A tryptophan stands out on this target, its broad aromatic ring set in a largely helical site crowded with charged side chains. The target is an AAA family ATPase from Gracilibacillus, possibly a single domain of it.

Target sequence: MKLSVVIISGPCGVGKSTITKALVNNIEKTMLVEGDLLFHMISDQTMNWEQKLAITWQNILSVTNNALQSNLNVVIDYVVEDELDWFISQLTNENVEVYYIVLIANDEAIRDRIEKRGDIELLHRSSQLLQELSTKQANIPFLYDTTNKSITEIVQDLEKKMKHFRYKTME

Starting binder: SIIKEIEELIEATKKSKNPDAAKYIAQLEEELAAARAGGSEAESRKFLKNLTGQQQHDSEYRRRIEELQ

Modelled complex:
Amino acid sequence: MKLSVVIISGPCGVGKSTITKALVNNIEKTMLVEGDLLFHMISDQTMNWEQKLAITWQNILSVTNNALQSNLNVVIDYVVEDELDWFISQLTNENVEVYYIVLIANDEAIRDRIEKRGDIELLHRSSQLLQELSTKQANIPFLYDTTNKSITEIVQDLEKKMKHFRYKTME
Amino acid sequence: SIIKEIEELIEATKKSKNPDAAKYIAQLEEELAAARAGGSEAESRKFLKNLTGQQQHDSEYRRRIEELQ
């Protein structure tokens, strides 16, 4: 049986965790890896964000390899910047299909969600991350626009189009 | 300009729900002073990436706690 790893990226405010949780409910024998929770487990007050990010990616990798050894599919909910090729190269299971989805939405929808949450300080970072993720050449084939779609519509659409998000060979 | 970006982030952080907002404001004011004194733009941008990255994770953790309540 061929196992899968689904990596779901996107800027803050895009609704990534809600979409991811709904998607996982439809996949048998799956471990959900929430990068933000792994990041938060690092309680050290002296490390900066970059140091915690590096540890978080190592932990995502370890948990993923563990899940695959236990014959579990994996869904990863975390922002991917430059880590994707490294991460895939470190997977120990050679019989794994990797899918990569970059959730985007129009800037106005994202800003509205951030403002309603009271996280005004994130507006600039979220807008910048949206632009970076949506314009990165390597990401372009994997973009999914969530604008004006319900969670149910998005999940049904992603399941239908899953082959479109298959990441190319890991060589 | 980097100075204007830091100033805008200070004002936005003053409006934040983050319990640690005062800590971030103090760090931003320190960086603003360094930037005004002729500090490196590259170092200031690295500082902002680290600070806003932490703010982002603070926000996601608050959402997780709210979901559990």

The binder is a 69-residue minibinder. Its third helix supplies most of the contacts, including those with the tryptophan, target Trp49, while its first helix and the following loop meet target Gly118, Ile120 and Glu121. Every structure and effect described here is computed, not measured. Swaps are always made in the binder, and each design is compared with the current lead, initially the starting sequence.

Design 1 combines L9M, Y61F and R63Y. Leu9 touches target Glu121, Tyr61 rests on target His40, and Arg63 hydrogen bonds to target Ser17 beside Arg117. Introduce these swaps and what you get is a predicted decline in binding. Phe61 adds target Leu37, but Met9 finds no lasting partner and Tyr63 drops the hydrogen bond. Binder Lys49 and Thr52 also lose polar contacts, so the cost may be shared.

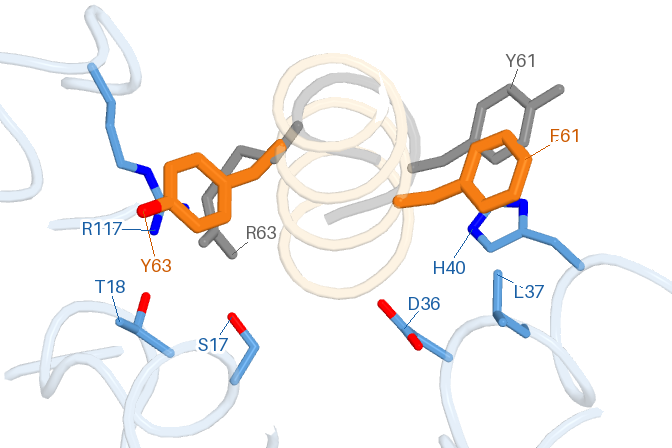
R63Y and Y61F near target Ser17, Leu37, His40 and Arg117, with old side chains gray, new ones orange and target residues blue. Only one of the repeated predictions is pictured each time, with dashes for its possible hydrogen bonds; some don't hold up in repeat predictions, and the text doesn't count them.

Design 2 makes Q55K, where Gln55 lies against target Glu121. With this swap in place, the binder is predicted to underperform the current lead by a wide margin. Lysine beside glutamate looks attractive on paper, yet the complex cannot be modelled reliably, leaving no contacts to explain the result.

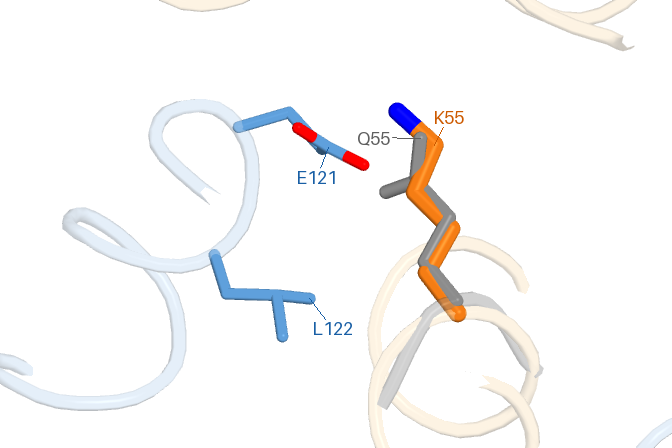
Q55K with target Glu121 and Leu122.

Design 3 pairs E60D with R64E. Glu60 forms a salt bridge with target Arg117 while lying near Asp36, and Arg64 touches target Leu37 near Lys21. Adding these swaps should make predicted binding weaker. The shorter Asp60 loses the bridge but keeps its acidic neighbor. Glu64 bonds to target Ser17 and Lys21, but approaches Glu34. Relieving one repulsion may simply have created another.

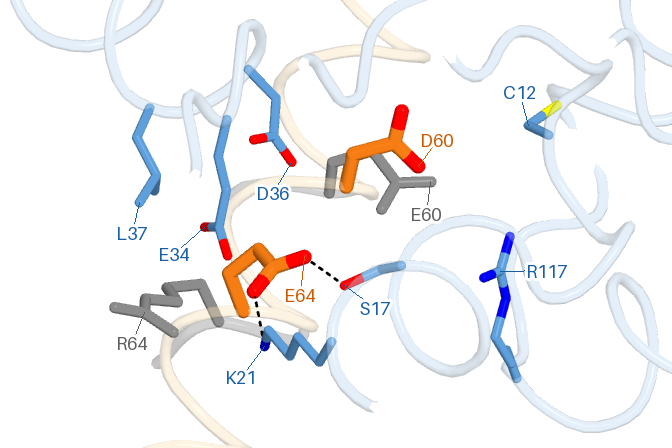
R64E and E60D among target Ser17, Lys21, Glu34, Asp36 and Arg117.

Design 4 tries E5R and E60M. Glu5 only grazes target His124, and Glu60 sits between target Asp36 and Arg117. If you make these swaps, predicted binding stays about where it is, and the lead is unchanged. Arg5 hydrogen bonds to His124, while Met60 sheds both the salt bridge and the repulsion. Gains and losses plausibly cancel.

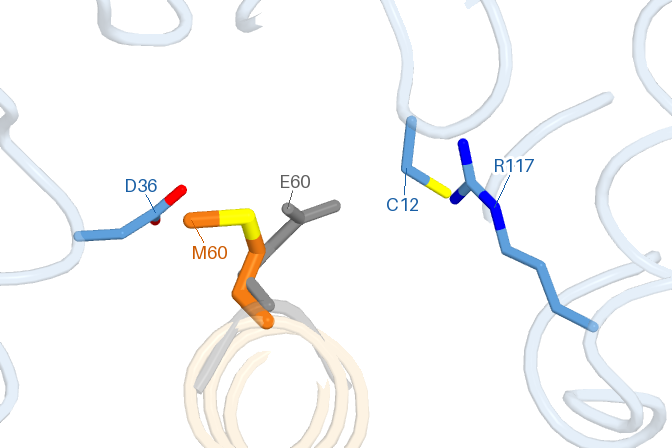
E60M with target Cys12, Asp36 and Arg117.

Design 5 makes A12D, at an alanine touching target Ile120 and Glu121. Modelled with the target, this variant is seemingly no different as a binder, and it is set aside. Asp12 keeps Ile120, leaves Glu121 and forms no polar bond to the target, so its charge appears to buy little here.

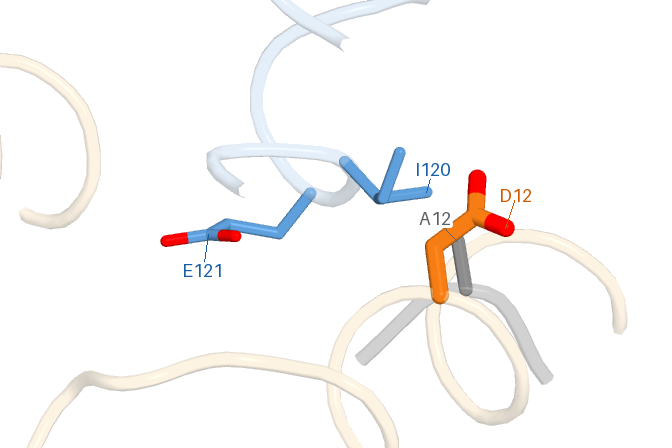
A12D beside target Ile120 and Glu121.

Design 6 joins N50H and R62K. Asn50 nestles against target Asn48, Trp49 and Glu50, hydrogen bonding to the Glu50 backbone, and Arg62 forms a salt bridge with target Asp119. Introduce the pair and predicted binding declines. His50 still bonds to Glu50 but loses Asn48, and Lys62 holds no consistent contact. Either could matter; keeping a positive charge does not guarantee keeping a salt bridge.

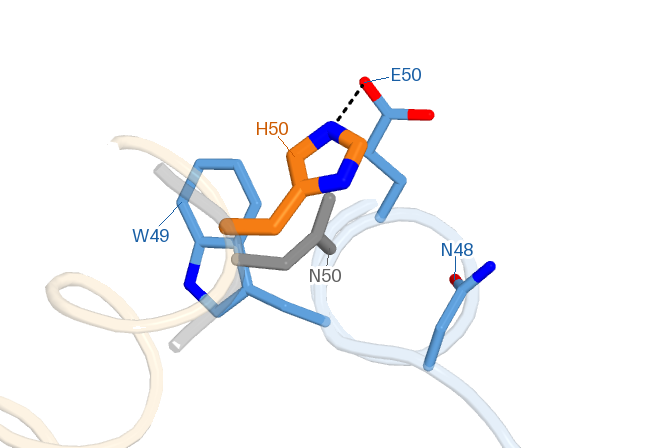
N50H with target Asn48, Trp49 and Glu50.

Design 7 makes Q56E. Gln56 touches target Cys12 and hydrogen bonds to target Arg125. With the swap in place, the binder is predicted to roughly match the current lead, which stays. Glu56 forms a salt bridge with Arg125, but the backbone of binder Lys49 and binder Thr52 lose their hydrogen bonds to that arginine. This looks like an exchange of partners with little net gain.

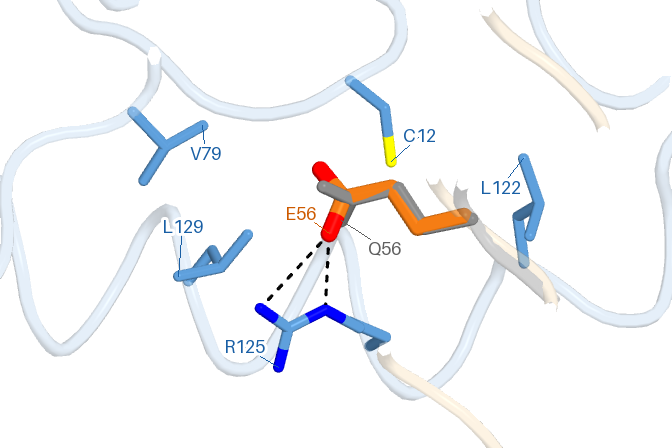
Q56E with target Cys12, Leu122 and Arg125.

Design 8 combines E5L and S16G. Glu5 skims target His124, and Ser16, in the loop, hydrogen bonds to target Glu121. Adding these swaps should make predicted binding tighter, and this design becomes the current lead. Leu5 settles against His124. Gly16 gives up the hydrogen bond, but binder Lys15 now reaches target Ile120 and binder Ser59 reaches target Leu122. Better nonpolar contact, a more pliable loop, or both may be responsible.

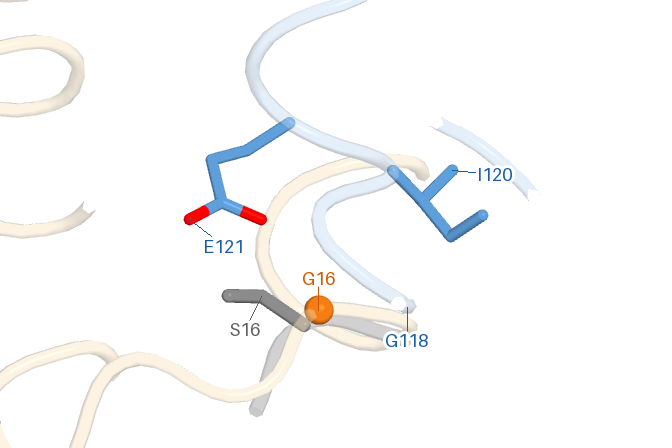
S16G near target Gly118, Ile120 and Glu121.

Design 9 returns to A12D in the new lead, where Ala12 touches only target Ile120. If you make the swap now, predicted binding goes up, and it is carried forward. Asp12 also touches only Ile120, so the contacts do not explain the gain. Compare design 5: the same swap can fare differently once other positions have changed.

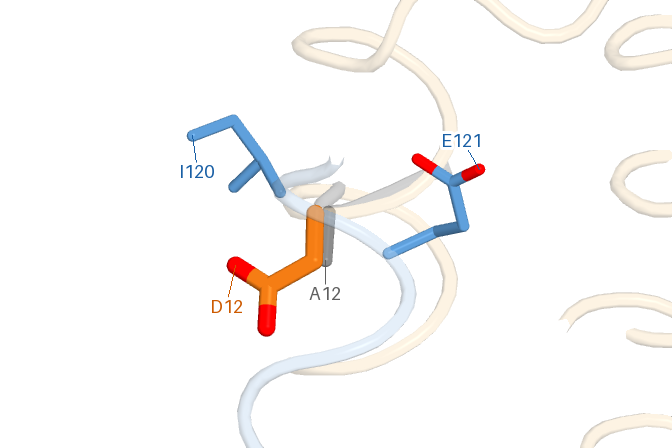
A12D in its new background, with target Ile120 and Glu121.

Design 10 pairs D12N with Q55R. Asp12 rests on target Ile120, and Gln55 on target Glu121. The modelled variant is seemingly a much weaker binder. Both new residues keep those partners, though Arg55 forms no salt bridge, and binder Lys15, Lys17 and Lys49 all lose interactions. Together with design 2, this suggests that position 55 dislikes long basic side chains, although D12N may contribute.

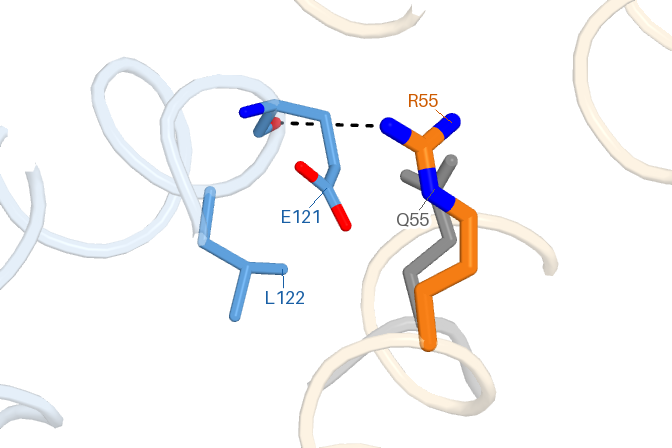
Q55R with target Glu121 and Leu122.

Design 11 makes Q55M alone, again replacing the glutamine against target Glu121. Introduce it and what you get is a predicted decline in binding. Met55 keeps that contact, but binder Lys49 and Thr52 lose their hydrogen bonds to target Arg125, and binder Lys17 its bond to the target Arg117 backbone. Since an uncharged replacement also suffers, glutamine's particular shape and polarity may help seat the helix.

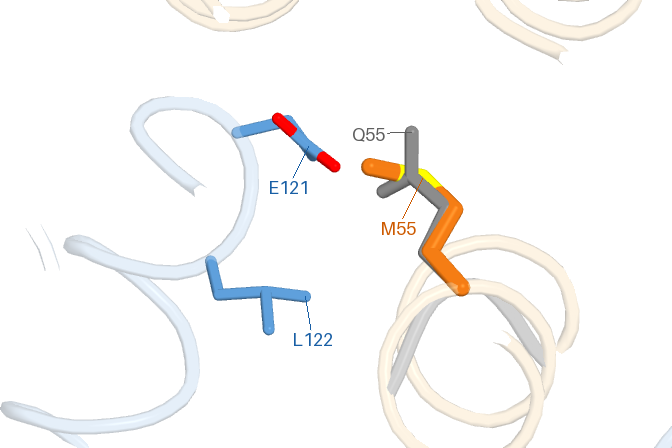
Q55M with target Glu121 and Leu122.

Design 12 brings K49M, N50D and E67S. Lys49 lies on target Trp49 and forms a salt bridge with target Glu81. Asn50 hydrogen bonds to the backbone of target Trp49 and Glu50, and Glu67 pairs with target Lys21. With these swaps in place, the binder is predicted to underperform the current lead. Both salt bridges disappear, and Asp50 loses the backbone bonds while putting negative charge near Glu50. Any of these could account for the decline.

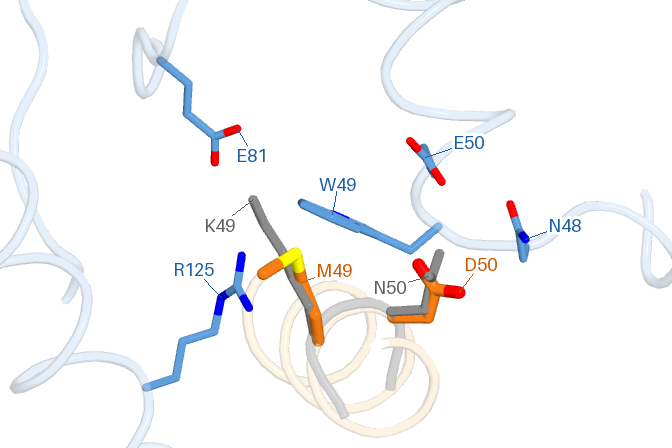
N50D and K49M with target Asn48, Trp49, Glu50 and Glu81.

Design 13 combines Q55M and Q56E, at glutamines that touch target Glu121 and target Cys12 and Arg125, respectively. Adding both should make predicted binding weaker. Glu56 forms its salt bridge, while binder Lys49 and Thr52 again lose their bonds to Arg125. Met55 is the likelier cause, since it sets the binder back on its own.

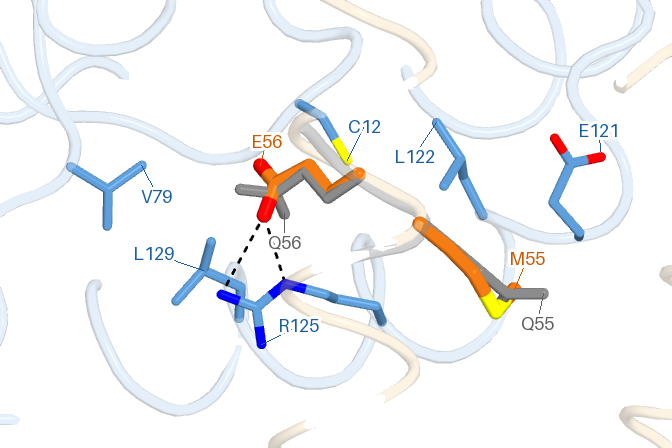
Q56E and Q55M with target Cys12, Glu121 and Arg125.

Design 14 makes D12E, K17G and K49Q. Asp12 touches target Ile120, Lys17 lies on target Gly118 and bonds to the Arg117 backbone, and Lys49 engages target Trp49, Glu81 and Arg125. If you make all three, predicted binding goes down sharply. Glu12 adds target His124 and Gly17 bonds backbone to backbone with Gly118, but Gln49 retains only Trp49. Removing the lysines may cost attraction to nearby acidic groups, though no swap is isolated.

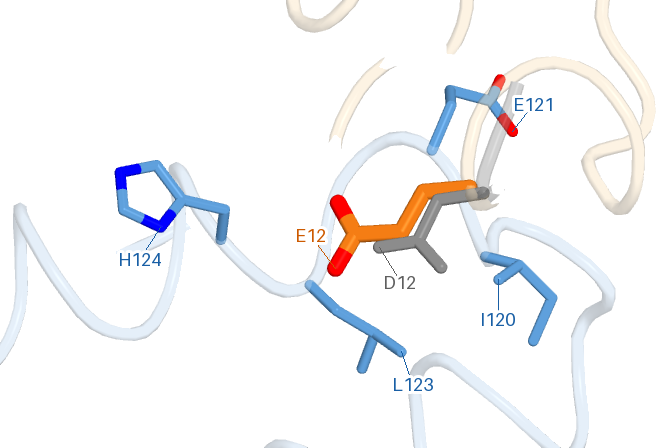
D12E with target Ile120, Glu121 and His124.

Design 15 combines Q56E, H57A and S59A. Gln56 hydrogen bonds to target Arg125. His57 touches target Asp36 and Phe39 and bonds to Tyr78, while Ser59 bonds to target Asp119 beside Leu122. The modelled variant is seemingly a stronger binder, and it becomes the current lead. Glu56 bridges to Arg125, and this time binder Thr52 keeps its bond there. Ala57 and Ala59 retain only target Phe39 and Leu122, respectively. Alanine favors helices and is cheap to bury, which may outweigh the lost hydrogen bonds, but the credit belongs to the set.

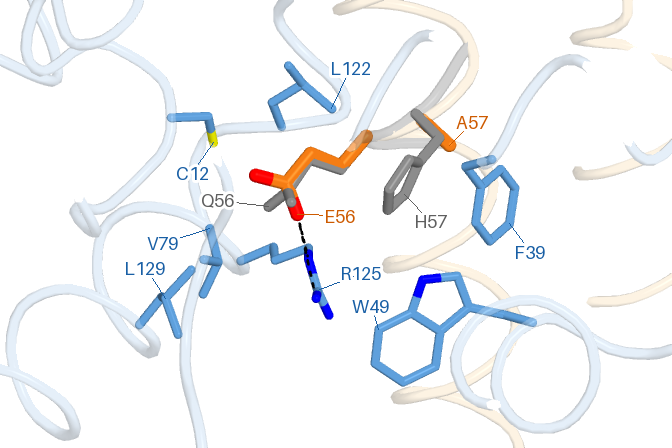
Q56E and H57A with target Cys12, Phe39, Trp49 and Arg125.

Design 16 makes T52Y, where Thr52 lies against target Arg125 and hydrogen bonds to it. Introduce this swap and predicted binding declines. Tyr52 still touches the arginine, but the hydrogen bond goes, as does the salt bridge from binder Glu56. The bulky ring probably disrupts the arrangement around Arg125.

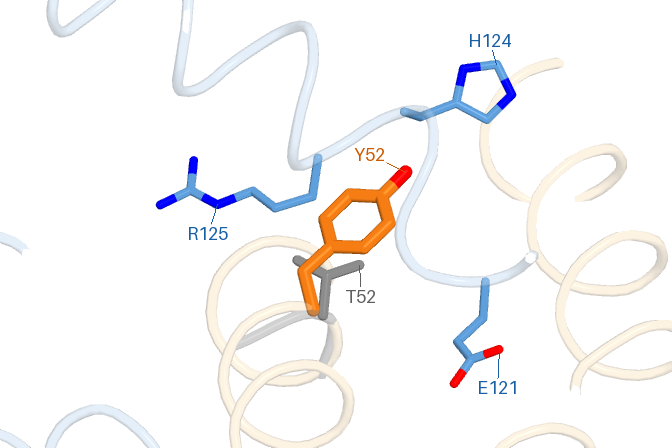
T52Y with target Glu121, His124 and Arg125.

Design 15 is the best overall, carrying E5L, A12D, S16G, Q56E, H57A and S59A. It is predicted to bind far better than the starting sequence, and its interface is modelled with confidence.

Final binder: SIIKLIEELIEDTKKGKNPDAAKYIAQLEEELAAARAGGSEAESRKFLKNLTGQQEADAEYRRRIEELQ

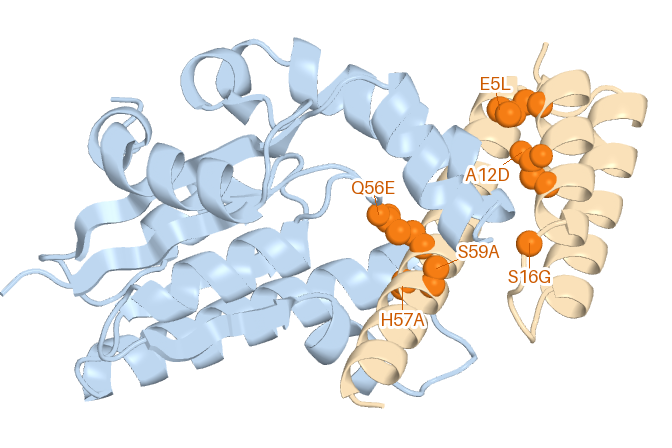
The final complex, with the target pale blue, the binder pale orange and side chains that differ from the start as orange spheres.

For this target, the predictions favor a third helix that surrounds target Arg125 with a small hydrogen-bonding residue, binder Thr52, and a glutamate or glutamine at binder position 56. They favor keeping binder Gln55 against target Glu121 and, in combination with Glu56, alanines at 57 and 59 against target Phe39 and Leu122. The evidence for the other anchors comes from grouped swaps: binder Lys49 and Asn50 around target Trp49, and salt bridges from binder Lys49 to target Glu81, Arg62 to target Asp119 and Glu67 to target Lys21. In the final model, binder Arg64 also meets an acidic cluster of target Glu34, Asp36 and Asp77.

At the other end of the binder, the predictions favor Leu5 against target His124 together with Gly16 in the loop and, in that setting, Asp12 beside target Ile120, with binder Lys17 retained. They argue against lysine, methionine and probably arginine at binder position 55, against a bulky ring at 52, and more tentatively against acids at 50 or 64, where the target already presents negative charge.